The target is serine O-acetyltransferase from Pseudomonadota, an enzyme on the bacterial route to cysteine; the sequence used here may be only one domain of it. The binder is a minibinder of 93 residues. Nothing below was measured at the bench: the structures and the binding outcomes alike are computer predictions.

Target sequence: MNFLLFGIEIAVTCKIGPGLFFPHTHGTVIGAYRIGSNAVIYQGVTVGARDLDFTYDEEHRPVLGDDIILGAGSKVLGGINVGNGVVVAANAVLLMSVPDHCTVGGVPAKILKKRVNEA

Starting design: SSFRKKLLEGVKNVAEAIISSFKNIKDKKSDVKVEKKDGKYRVTMTISLTFKDGKTEEFTPFAFDVSEDDPNNSLKIEGDDFEKLMEYRKKYN

The predicted pose of the binder on its target:
């Protein structure tokens, strides 16, 4: 029953852009360095350092761009850069930087596809 | 204090990030209070939404204690009001 008592935790140092949306409100911990605009973050997501970290800097905490989608149960860990428009698939464990407009999935997460924006 | 100021800034940033996602409403506002009590800080946030038909709903998604000696100081969003607030976000874009 513990998961019914937990909502969302967000590090007080995390800088978050406008438009933040949580489609479901359970079991998410956000300890990123920065998150851009229009983030969509599903339930059971962890964003933070790979190891115990009290510095809250870019070397240990993820920097996430604009228009990201973090699928349910996904983990985004370490001092990595996640580009704009990245989709992290459900239950993925992302441990490496990702360019803009990629979809990543798996454990450890890999790039599954890259969208090419047409002019 | 420096801790109280940083805590207030963080809570306000999260509040603004969340309420800015509500775009198809008449009005939106938040009020954040941080009070020191027995060596801990009590954080309370109220969000008020006014819809285009003039109806107003009020939510208290944050009401929790934070201690200065906790190295992992995080805002805790819990309870039915945060879930209800996000359900309204789905409904009103």
């Amino acid at each position: 029953m513990n998961f019914l008592l937990f909502g969302i935790e967000i590090a007080v140092t995390c800088k978050i852009g406008p438009g933040l949306f949580f489609p479901h409100t359970h079991g998410t911990v956000i300890g990123a360095y920065r998150i851009g605009s229009n983030a969509v973050i599903y339930q059971g997501v962890t964003v933070g350092a790979r190891d115990l970290d009290f510095t809250y800097d870019e070397e240990h905490r993820p920097v996430l761009g604009d228009d990201i989608i973090l699928g349910a149960g996904s983990k985004v860990l370490g001092g990595i850069n996640v580009g704009n428009g990245v989709v992290v698939a459900a239950n993925a464990v992302l441990l490496m930087s990702v360019p803009d407009h990629c979809t990543v999935g798996g454990v450890p997460a890999k790039i599954l596809k890259k969208r090419v924006n047409e002019a | 204090s420096s801790f109280r100021k940083k805590l207030l800034e963080g809570v306000k940033n999260v509040a603004e990030a969340i309420i800015s996602s509500f775009k198809n409403i008449k009005d939106k506002k938040s009020d954040v209070k941080v009070e020191k009590k027995d060596g801990k800080y009590r954080v309370t946030m109220t969000i008020s939404l006014t819809f285009k038909d003039g109806k107003t709903e009020e939510f208290t998604p944050f009401a929790f204690d934070v201690s200065e000696d906790d190295p992992n100081n995080s805002l805790k969003i819990e309870g039915d009001d945060f879930e209800k607030l996000m359900e309204y976000r789905k409904k009103y874009n």

Three parts of the starting design meet the target. On helix 1, N13, V14, A17, S20 and S21 lie along the target's I10 and its I16 to L20 stretch. A17 is the closest of these, with backbone-to-backbone hydrogen bonds to G19 and L20. On strand 5, L75 and I77 pair backbone to backbone with the target's I10 and I8, so the binder's strand runs beside a target strand. On helix 2, F82, M86, R89 and K90 cover a greasy patch around the target's F21, F22 and P23. The loop residues P71 and N72 reach F54 and Y56 at the edge.

Each trial changes the best design so far and is compared with it. Try to guess each answer before reading on.

## Trial 1: K76->E

What happens when K76, on strand 5 between L75 and I77, swaps its positive charge for a negative one?

Computed binding goes down, and the mutation is not kept. K76 only grazes the target's I8 and E9. In the variant the pose shifts: E76 lies against the target's L5 and F6 and its side chain hydrogen-bonds to the backbone of F6. Meanwhile L75 loses both its backbone pairing with I10 and its contact with V12. Charge is a plausible reason, since a glutamate here would sit near the target's own acidic E9.

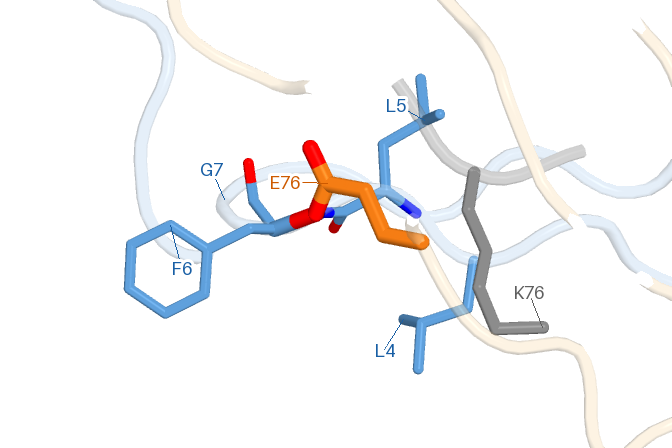
Close-up of K76->E, with the old side chain gray, the new one orange and the target's L4, L5, F6 and G7 blue; the old binder is laid onto the new pose. Dashes in these pictures mark polar contacts in a single prediction; only those that persist from model to model count as bonds in the text.

## Trial 2: I18->Q, L75->Q

Can two greasy residues, I18 on helix 1 and L75 on strand 5, both become polar glutamines?

Computed binding goes down sharply, so the best design so far stays as it was. I18 has only a light touch on the target's L20, while L75 rests against V12 and pairs with I10 through its backbone. The model cannot place the variant reliably, so its new contacts are unknown. Polar glutamine probably suits the greasy surface of V12 poorly, though the trial cannot separate the two mutations.

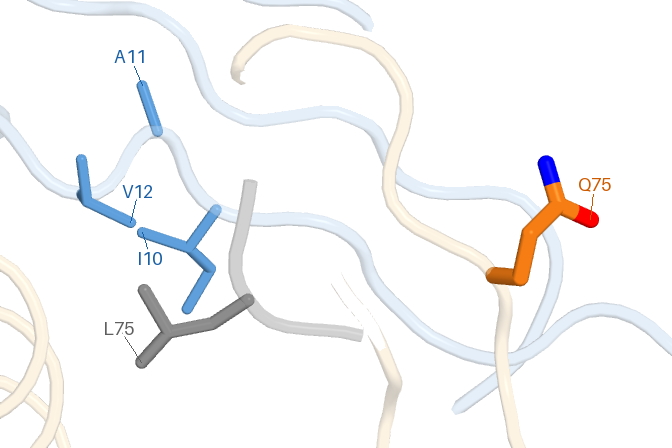
Close-up of L75->Q, laid onto the earlier design's pose, with the target's I10, A11 and V12.

## Trial 3: S20->M, M86->V

What if S20 on helix 1 grows into a methionine while M86 on helix 2 shrinks to a valine?

The pair is dropped: computed binding falls a long way. S20 sits against the target's P18, and its side chain hydrogen-bonds to the backbone of G19. M86 spreads over F21, F22 and T25. No trustworthy pose comes back for the variant. Methionine cannot replace serine's hydrogen bond, and valine is shorter than methionine, so either change could contribute.

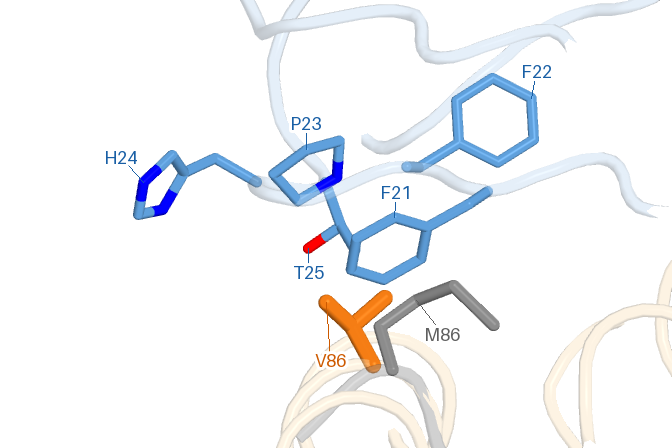
Close-up of M86->V, laid onto the earlier design's pose, with the target's F21, F22, P23, H24 and T25.

## Trial 4: S20->E, R89->K

Does S20 accept a negative charge, E, when R89 on helix 2 becomes the equally positive K?

Again computed binding goes down by a large margin, and the starting design remains the best so far. S20 makes the same contacts with P18 and G19 as before, and R89 lies against the target's F21. The variant's placement is too uncertain to read. Glutamate is larger than serine and charged, which may be hard to fit beside P18, but R89->K was changed too and shares the doubt.

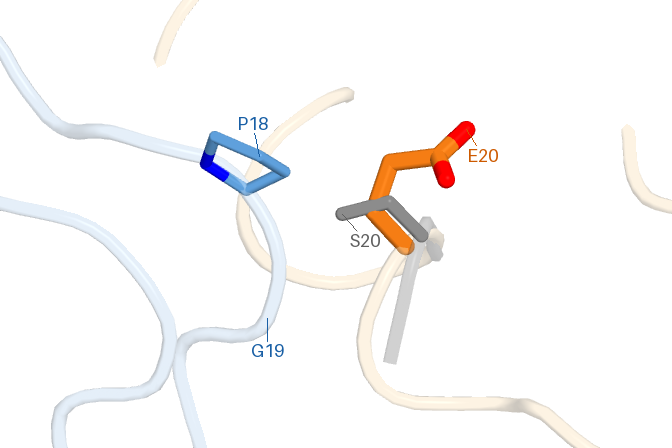
Close-up of S20->E, with the target's P18 and G19.

## Trial 5: L7->H, S20->R

And a positive charge at S20, R, together with L7->H earlier on helix 1?

This variant is also rejected, with computed binding far below the best design so far. L7 just reaches the target's V12, and S20 holds its place at P18 and G19. Once more the model offers no dependable pose. Arginine is much bulkier than serine, and histidine is more polar than leucine; which of them matters more is left open.

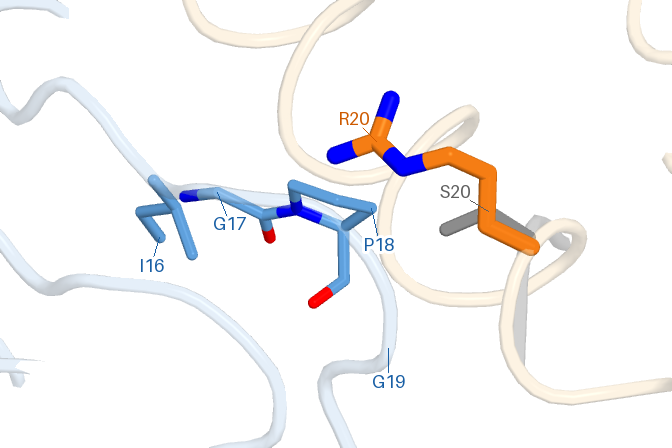
Close-up of S20->R, laid onto the earlier design's pose, with the target's I16, G17, P18 and G19.

## Trial 6: A17->T

How much room is there at A17, in the middle of helix 1, for the slightly larger threonine?

Computed binding drops steeply from this single mutation, which is not carried forward. A17 touches the target's I16 and L20, and its backbone hydrogen-bonds with the backbones of G19 and L20. The variant has no reliable pose. Size is the likely problem: where two backbones come this close, even a modest side chain may be in the way.

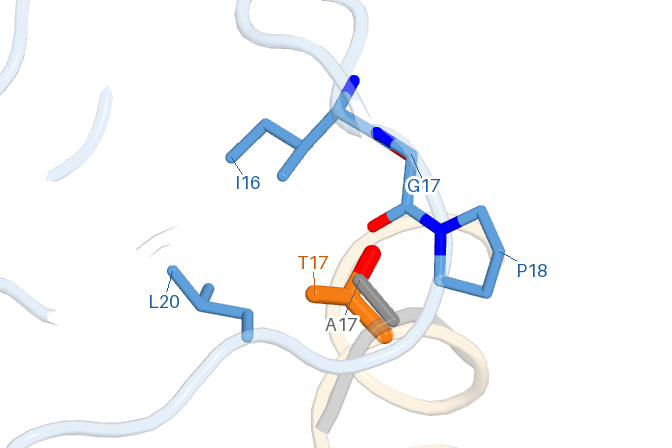
Close-up of A17->T, laid onto the earlier design's pose, with the target's I16, G17, P18 and L20.

## Trial 7: S21->N, E78->K

What follows when S21 on helix 1 becomes N and E78, in the loop after strand 5, reverses its charge to K?

A large fall in computed binding follows, and neither mutation is kept. S21 sits against the target's G19, while E78 has faint contact with L5 and G7. The variant's pose cannot be trusted. Asparagine is larger than serine, which may matter against G19, but the charge reversal at E78 was made at the same time.

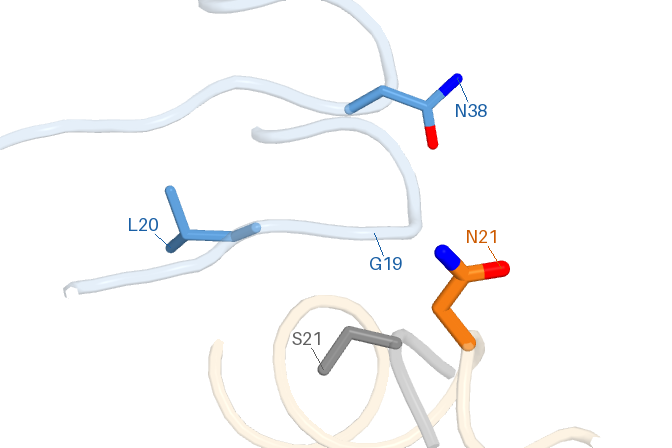
Close-up of S21->N, with the target's G19, L20 and N38.

## Trial 8: K6->L

What does a greasy leucine do in place of the charged K6, near the start of helix 1?

Computed binding goes up, and K6->L becomes part of the best design so far. K6 has no lasting contact with the target, whereas L6 settles against V12 and T13. The binder's N72 loses its contact with F54 in the same step. Since this is the only mutation, the gain belongs to it, probably because leucine suits greasy V12 better than a charged lysine does.

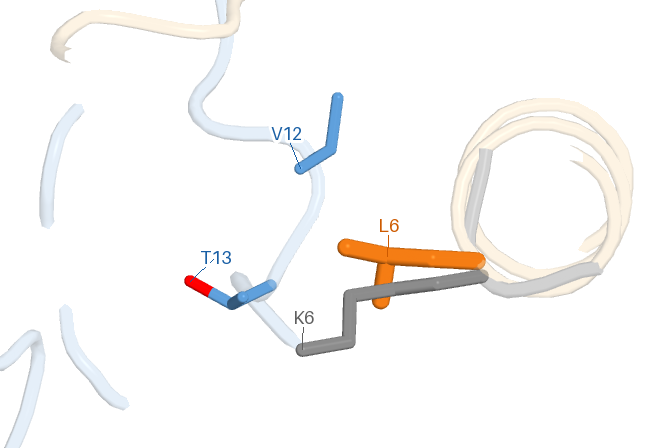
Close-up of K6->L, with the target's V12 and T13.

## Trial 9: N13->Y, I77->M, E83->N

Three mutations at once: can N13 on helix 1 become Y, I77 on strand 5 become M and E83 on helix 2 become N?

Not according to the model, which puts computed binding far lower; the design with L6 stands. N13 lies against the target's K15 and its side chain hydrogen-bonds to the backbone of I16. I77 pairs with I8 through its backbone, and E83 hydrogen-bonds to H26. With no dependable pose for the variant, and three positions altered, the contacts cannot say which mutation does the damage.

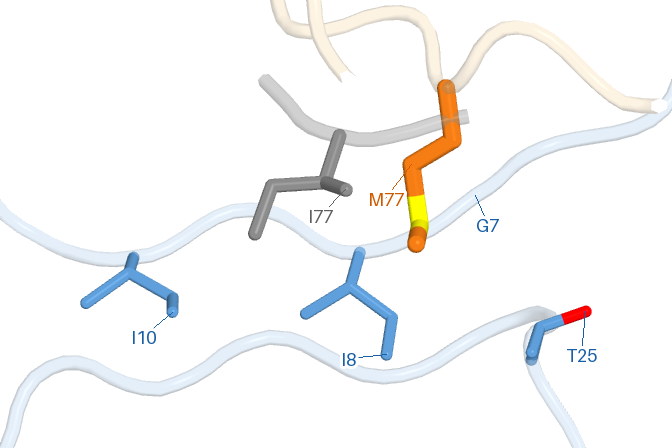
Close-up of I77->M, laid onto the earlier design's pose, with the target's G7, I8, I10 and T25.

## Trial 10: A17->D, I18->E, K90->G

Could neighbors A17 and I18 on helix 1 turn acidic, as D and E, while K90 on helix 2 is cut back to G?

Computed binding collapses, and all three mutations are discarded. A17 still has its close backbone contact with G19 and L20, I18 brushes L20, and K90 lies along F21. The new arrangement is not predicted with any confidence. Placing two negative charges beside greasy I16 and L20 is a likely cost, with the loss of lysine's side chain as a possible second one.

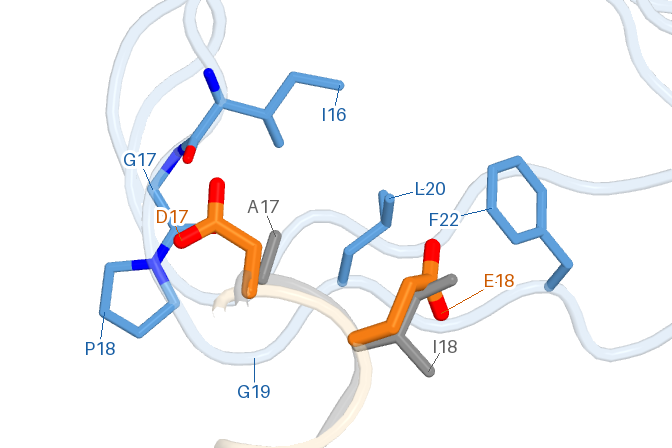
Close-up of A17->D and I18->E, laid onto the earlier design's pose, with the target's I16, G17, P18, G19, L20 and F22.

## Trial 11: A17->F, S20->T

Might a large aromatic ring, F, work at A17 if S20 becomes the similar T?

It does not help: computed binding goes down sharply, and the best design so far is unchanged. The old contacts are A17's with I16, G19 and L20, and S20's with P18 and G19. What replaces them is unclear, because the pose is unreliable. Phenylalanine is far larger than alanine, so crowding is a fair suspicion, but this trial alone cannot clear S20->T.

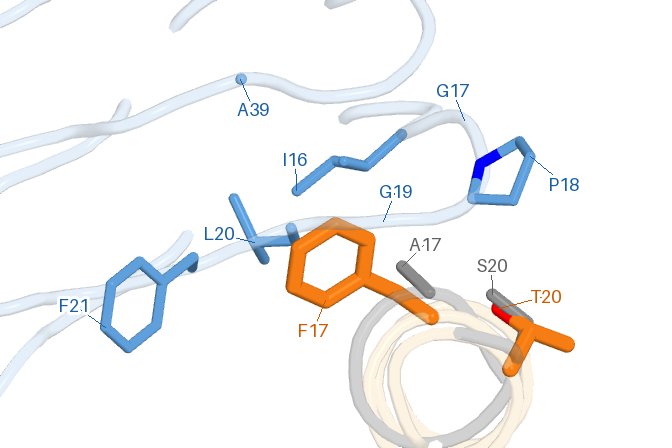
Close-up of A17->F and S20->T, laid onto the earlier design's pose, with the target's I16, G17, P18, G19, L20, F21 and A39.

## Trial 12: V14->I, S74->Y

What if V14 on helix 1 gains a little bulk as I, and S74, at the start of strand 5, becomes the much larger Y?

Up goes computed binding, and both mutations join the best design so far. I14 keeps V14's contact with the target's I10. S74 only skims the strand from E9 to V12, while Y74 lies against E9, I10, A11, V29, G31 and Y56 and hydrogen-bonds to R61. S21 also gains a side-chain hydrogen bond to the backbone of L20, though L6 loses V12. Most of the new contact is at Y74, whose ring is both broad and partly polar, but the two mutations were not tested apart.

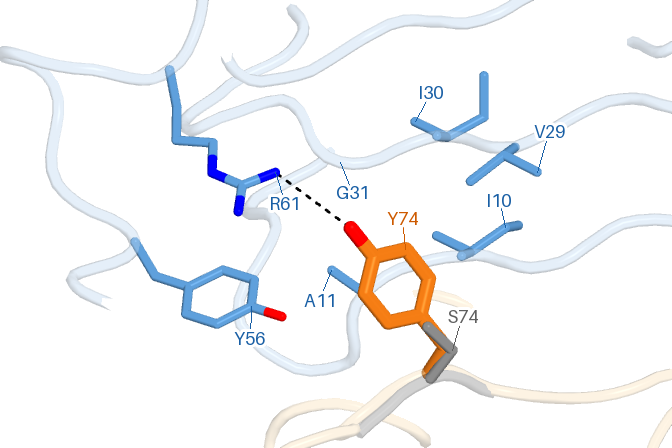
Close-up of S74->Y, with the target's I10, A11, V29, I30, G31, Y56 and R61.

## Trial 13: A17->F

Does phenylalanine at A17 fare differently when it is the only mutation?

No; computed binding again falls far, and A17 stays. The alanine still touches I16 and L20 and shares backbone hydrogen bonds with G19 and L20, and the variant again lacks a believable pose. This isolates F17 as enough to cause a large drop by itself. Threonine did the same alone, which fits the idea that the site has little room.

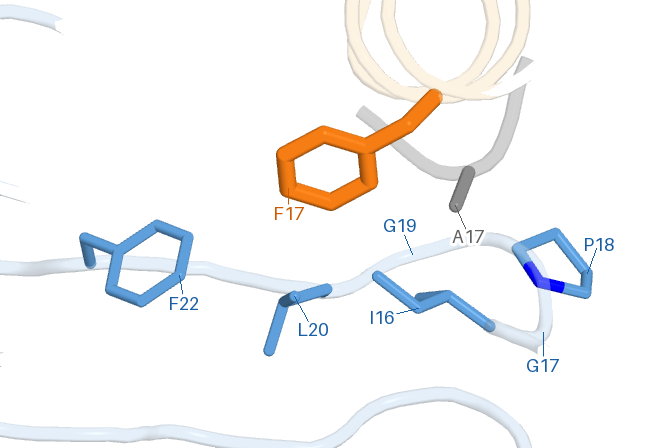
Close-up of A17->F, with the target's I16, G17, P18, G19, L20 and F22.

## Trial 14: K90->R

Is one positive side chain as good as another at K90, toward the end of helix 2?

Computed binding goes down, so the lysine stays. K90 lies against the target's F21 and P23, and its side chain hydrogen-bonds to the backbone of P23. R90 keeps that bond and the contact with F21 but loses its packing with P23, while the binder's E83 gains a hydrogen bond to T25. Charge is not the difference here. Arginine's larger end group may fit less well beside P23, though the contacts change only a little.

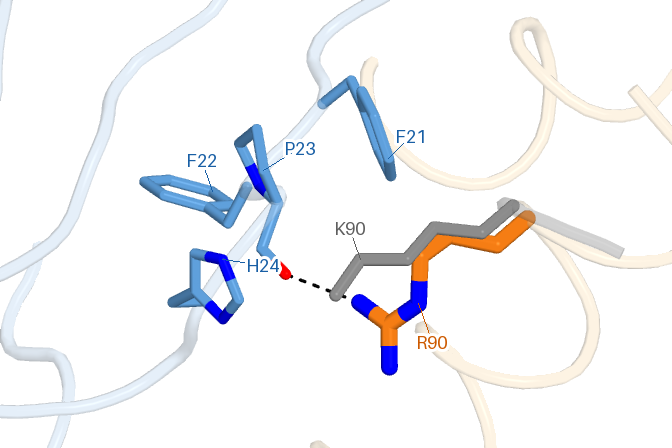
Close-up of K90->R, with the target's F21, F22, P23 and H24.

## Trial 15: I14->T, Y74->P, F82->W

What becomes of the interface when I14 changes to T, Y74 to P and F82, on helix 2, to W?

Computed binding goes down a long way, and the three mutations are set aside. The binder takes up a different pose. T14 leaves I10 for L20 and F22, P74 touches nothing steadily where Y74 had met seven target residues, and W82 moves from I8, F22 and T25 to the stretch from I16 to P18. Proline has neither tyrosine's ring nor its polar group, which probably contributes, but the whole arrangement has moved and the blame cannot be divided.

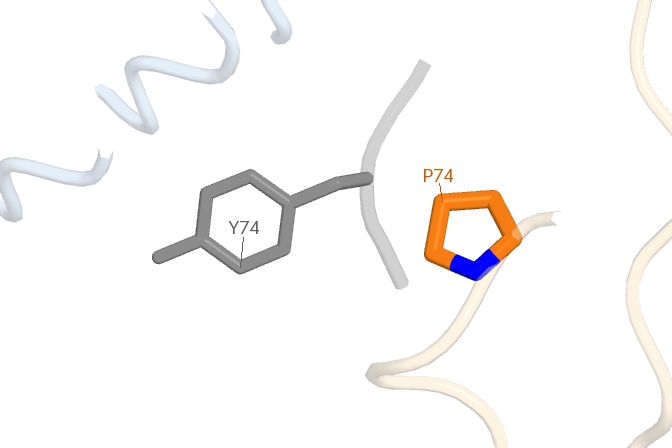
Close-up of Y74->P, with the old binder laid onto the new pose; no target residue is close enough to be drawn.

## Trial 16: Y74->R, L75->I

Can strand 5 take R at Y74 and I at L75?

Computed binding stays about level, and the best design so far is kept as it was. R74 holds on only to E9, losing most of the tyrosine's contacts. I75 keeps the backbone pairing with I10 and the contact with V12, and adds side-chain contact with I10. Small gains appear elsewhere, at I14, I18 and N72. Arginine's positive charge beside acidic E9 may offset part of what the ring gave up.

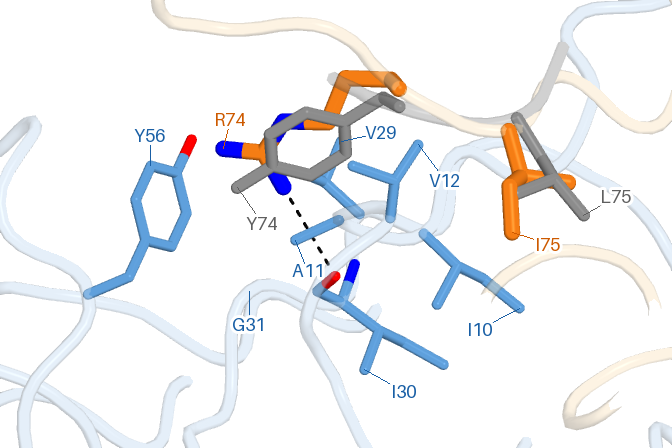
Close-up of Y74->R and L75->I, with the target's I10, A11, V12, V29, I30, G31 and Y56.

## Trial 17: N13->M, R89->H

What if N13 loses its polar group to become M, while R89 becomes H?

The model predicts weaker binding, and neither mutation is adopted. N13's side chain hydrogen-bonds to the backbone of I16; M13 cannot, and lies against K15 instead. H89 keeps R89's contact with F21. L6 and I18 pick up some greasy contacts, yet these do not make up the difference. The lost hydrogen bond is the likeliest reason, with R89->H not ruled out.

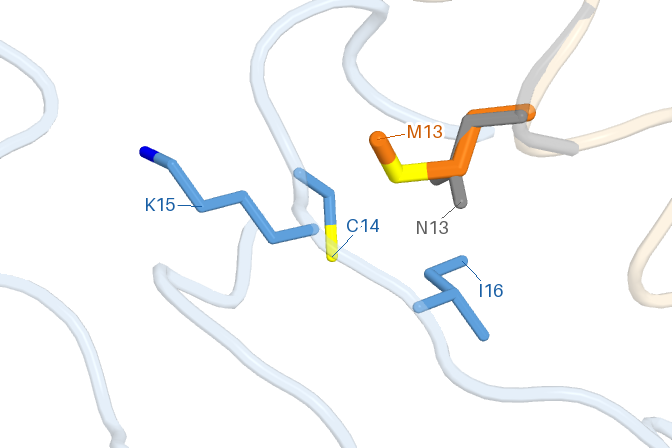
Close-up of N13->M, with the target's C14, K15 and I16.

## Trial 18: V11->A, L75->F, Y88->L

How does the design respond to V11->A on helix 1, L75->F on strand 5 and Y88->L on helix 2?

Computed binding goes up, and all three mutations are carried forward. F75 makes the same listed contacts as L75: backbone pairing with I10 and packing against V12. V11 had only faint contact with V12 and A11 has none, while position 88 does not touch the target before or after. L6 regains T13, but I77 loses G7 and E83 loses T25. The contacts do not really explain the gain, and it cannot be assigned to one mutation.

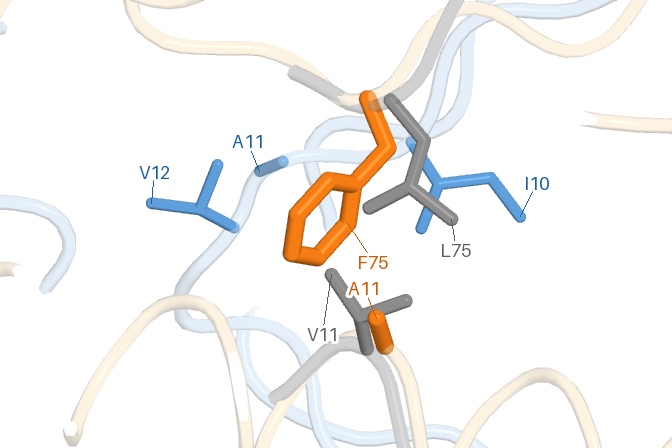
Close-up of L75->F and V11->A, with the target's I10, A11 and V12.

## Trial 19: L7->F, E78->K, E87->Q

Do L7->F on helix 1, E78->K in the loop and E87->Q on helix 2 add anything?

They do not: computed binding goes down, and the design from the previous trial is retained. F7 still lies against V12, K78 has only slight contact with L5 and F6, and position 87 stays clear of the target. E83 gains a hydrogen bond to T25. Against that, L6 loses T13, S21 loses its bond to the backbone of L20, and P71 loses its backbone hydrogen bond to Y56. Why these distant contacts slip is not clear from the model.

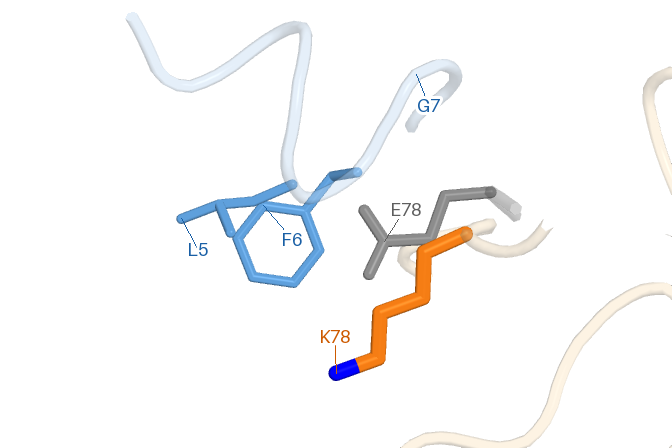
Close-up of E78->K, with the target's L5, F6 and G7.

## The final design

The best design overall is the one reached in trial 18. It differs from the start by K6->L, V11->A, V14->I, S74->Y, L75->F and Y88->L, and its computed binding is far better than the starting design's.

Final design: SSFRKLLLEGAKNIAEAIISSFKNIKDKKSDVKVEKKDGKYRVTMTISLTFKDGKTEEFTPFAFDVSEDDPNNYFKIEGDDFEKLMELRKKYN

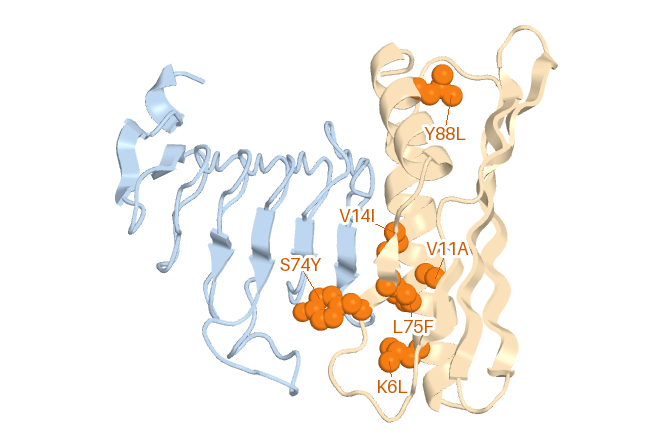
The whole final complex, with the target pale blue, the binder pale orange and the side chains that differ from the start shown as orange spheres.

## What this target wants from a binder

The predictions favor a small residue where helix 1 comes closest to the target. At A17, threonine and phenylalanine each cause a large drop alone, and aspartate does so in company, so alanine is the choice to keep. S20 looks similarly demanding: M, E, R and T all appear in variants that fall sharply. Each had a partner, however, and A17->F alone could account for the fall seen with T. Keeping a small polar serine there is the cautious choice. N13 is best left as a side chain that can hydrogen-bond to the backbone of I16.

Near the target's V12, greasy side chains are favored. Leucine at position 6 is the clearest case, since it was tested alone. At position 75, phenylalanine appears in a gain, isoleucine in a level result and glutamine in a large fall, always with other mutations. Tyrosine at position 74 brings broad contact and a hydrogen bond to R61, but the level result with arginine warns against calling it essential. At position 76, the predictions speak against a negative charge close to the target's E9.

On helix 2, F82 and M86 cover the greasy patch around F22 and T25, and every variant that altered either one did far worse, though never alone. K90 is better as lysine than as arginine, so matching the charge is not enough. Above all, the predictions favor adding greasy or aromatic contact at the edges of the interface while leaving its tightly fitted center alone.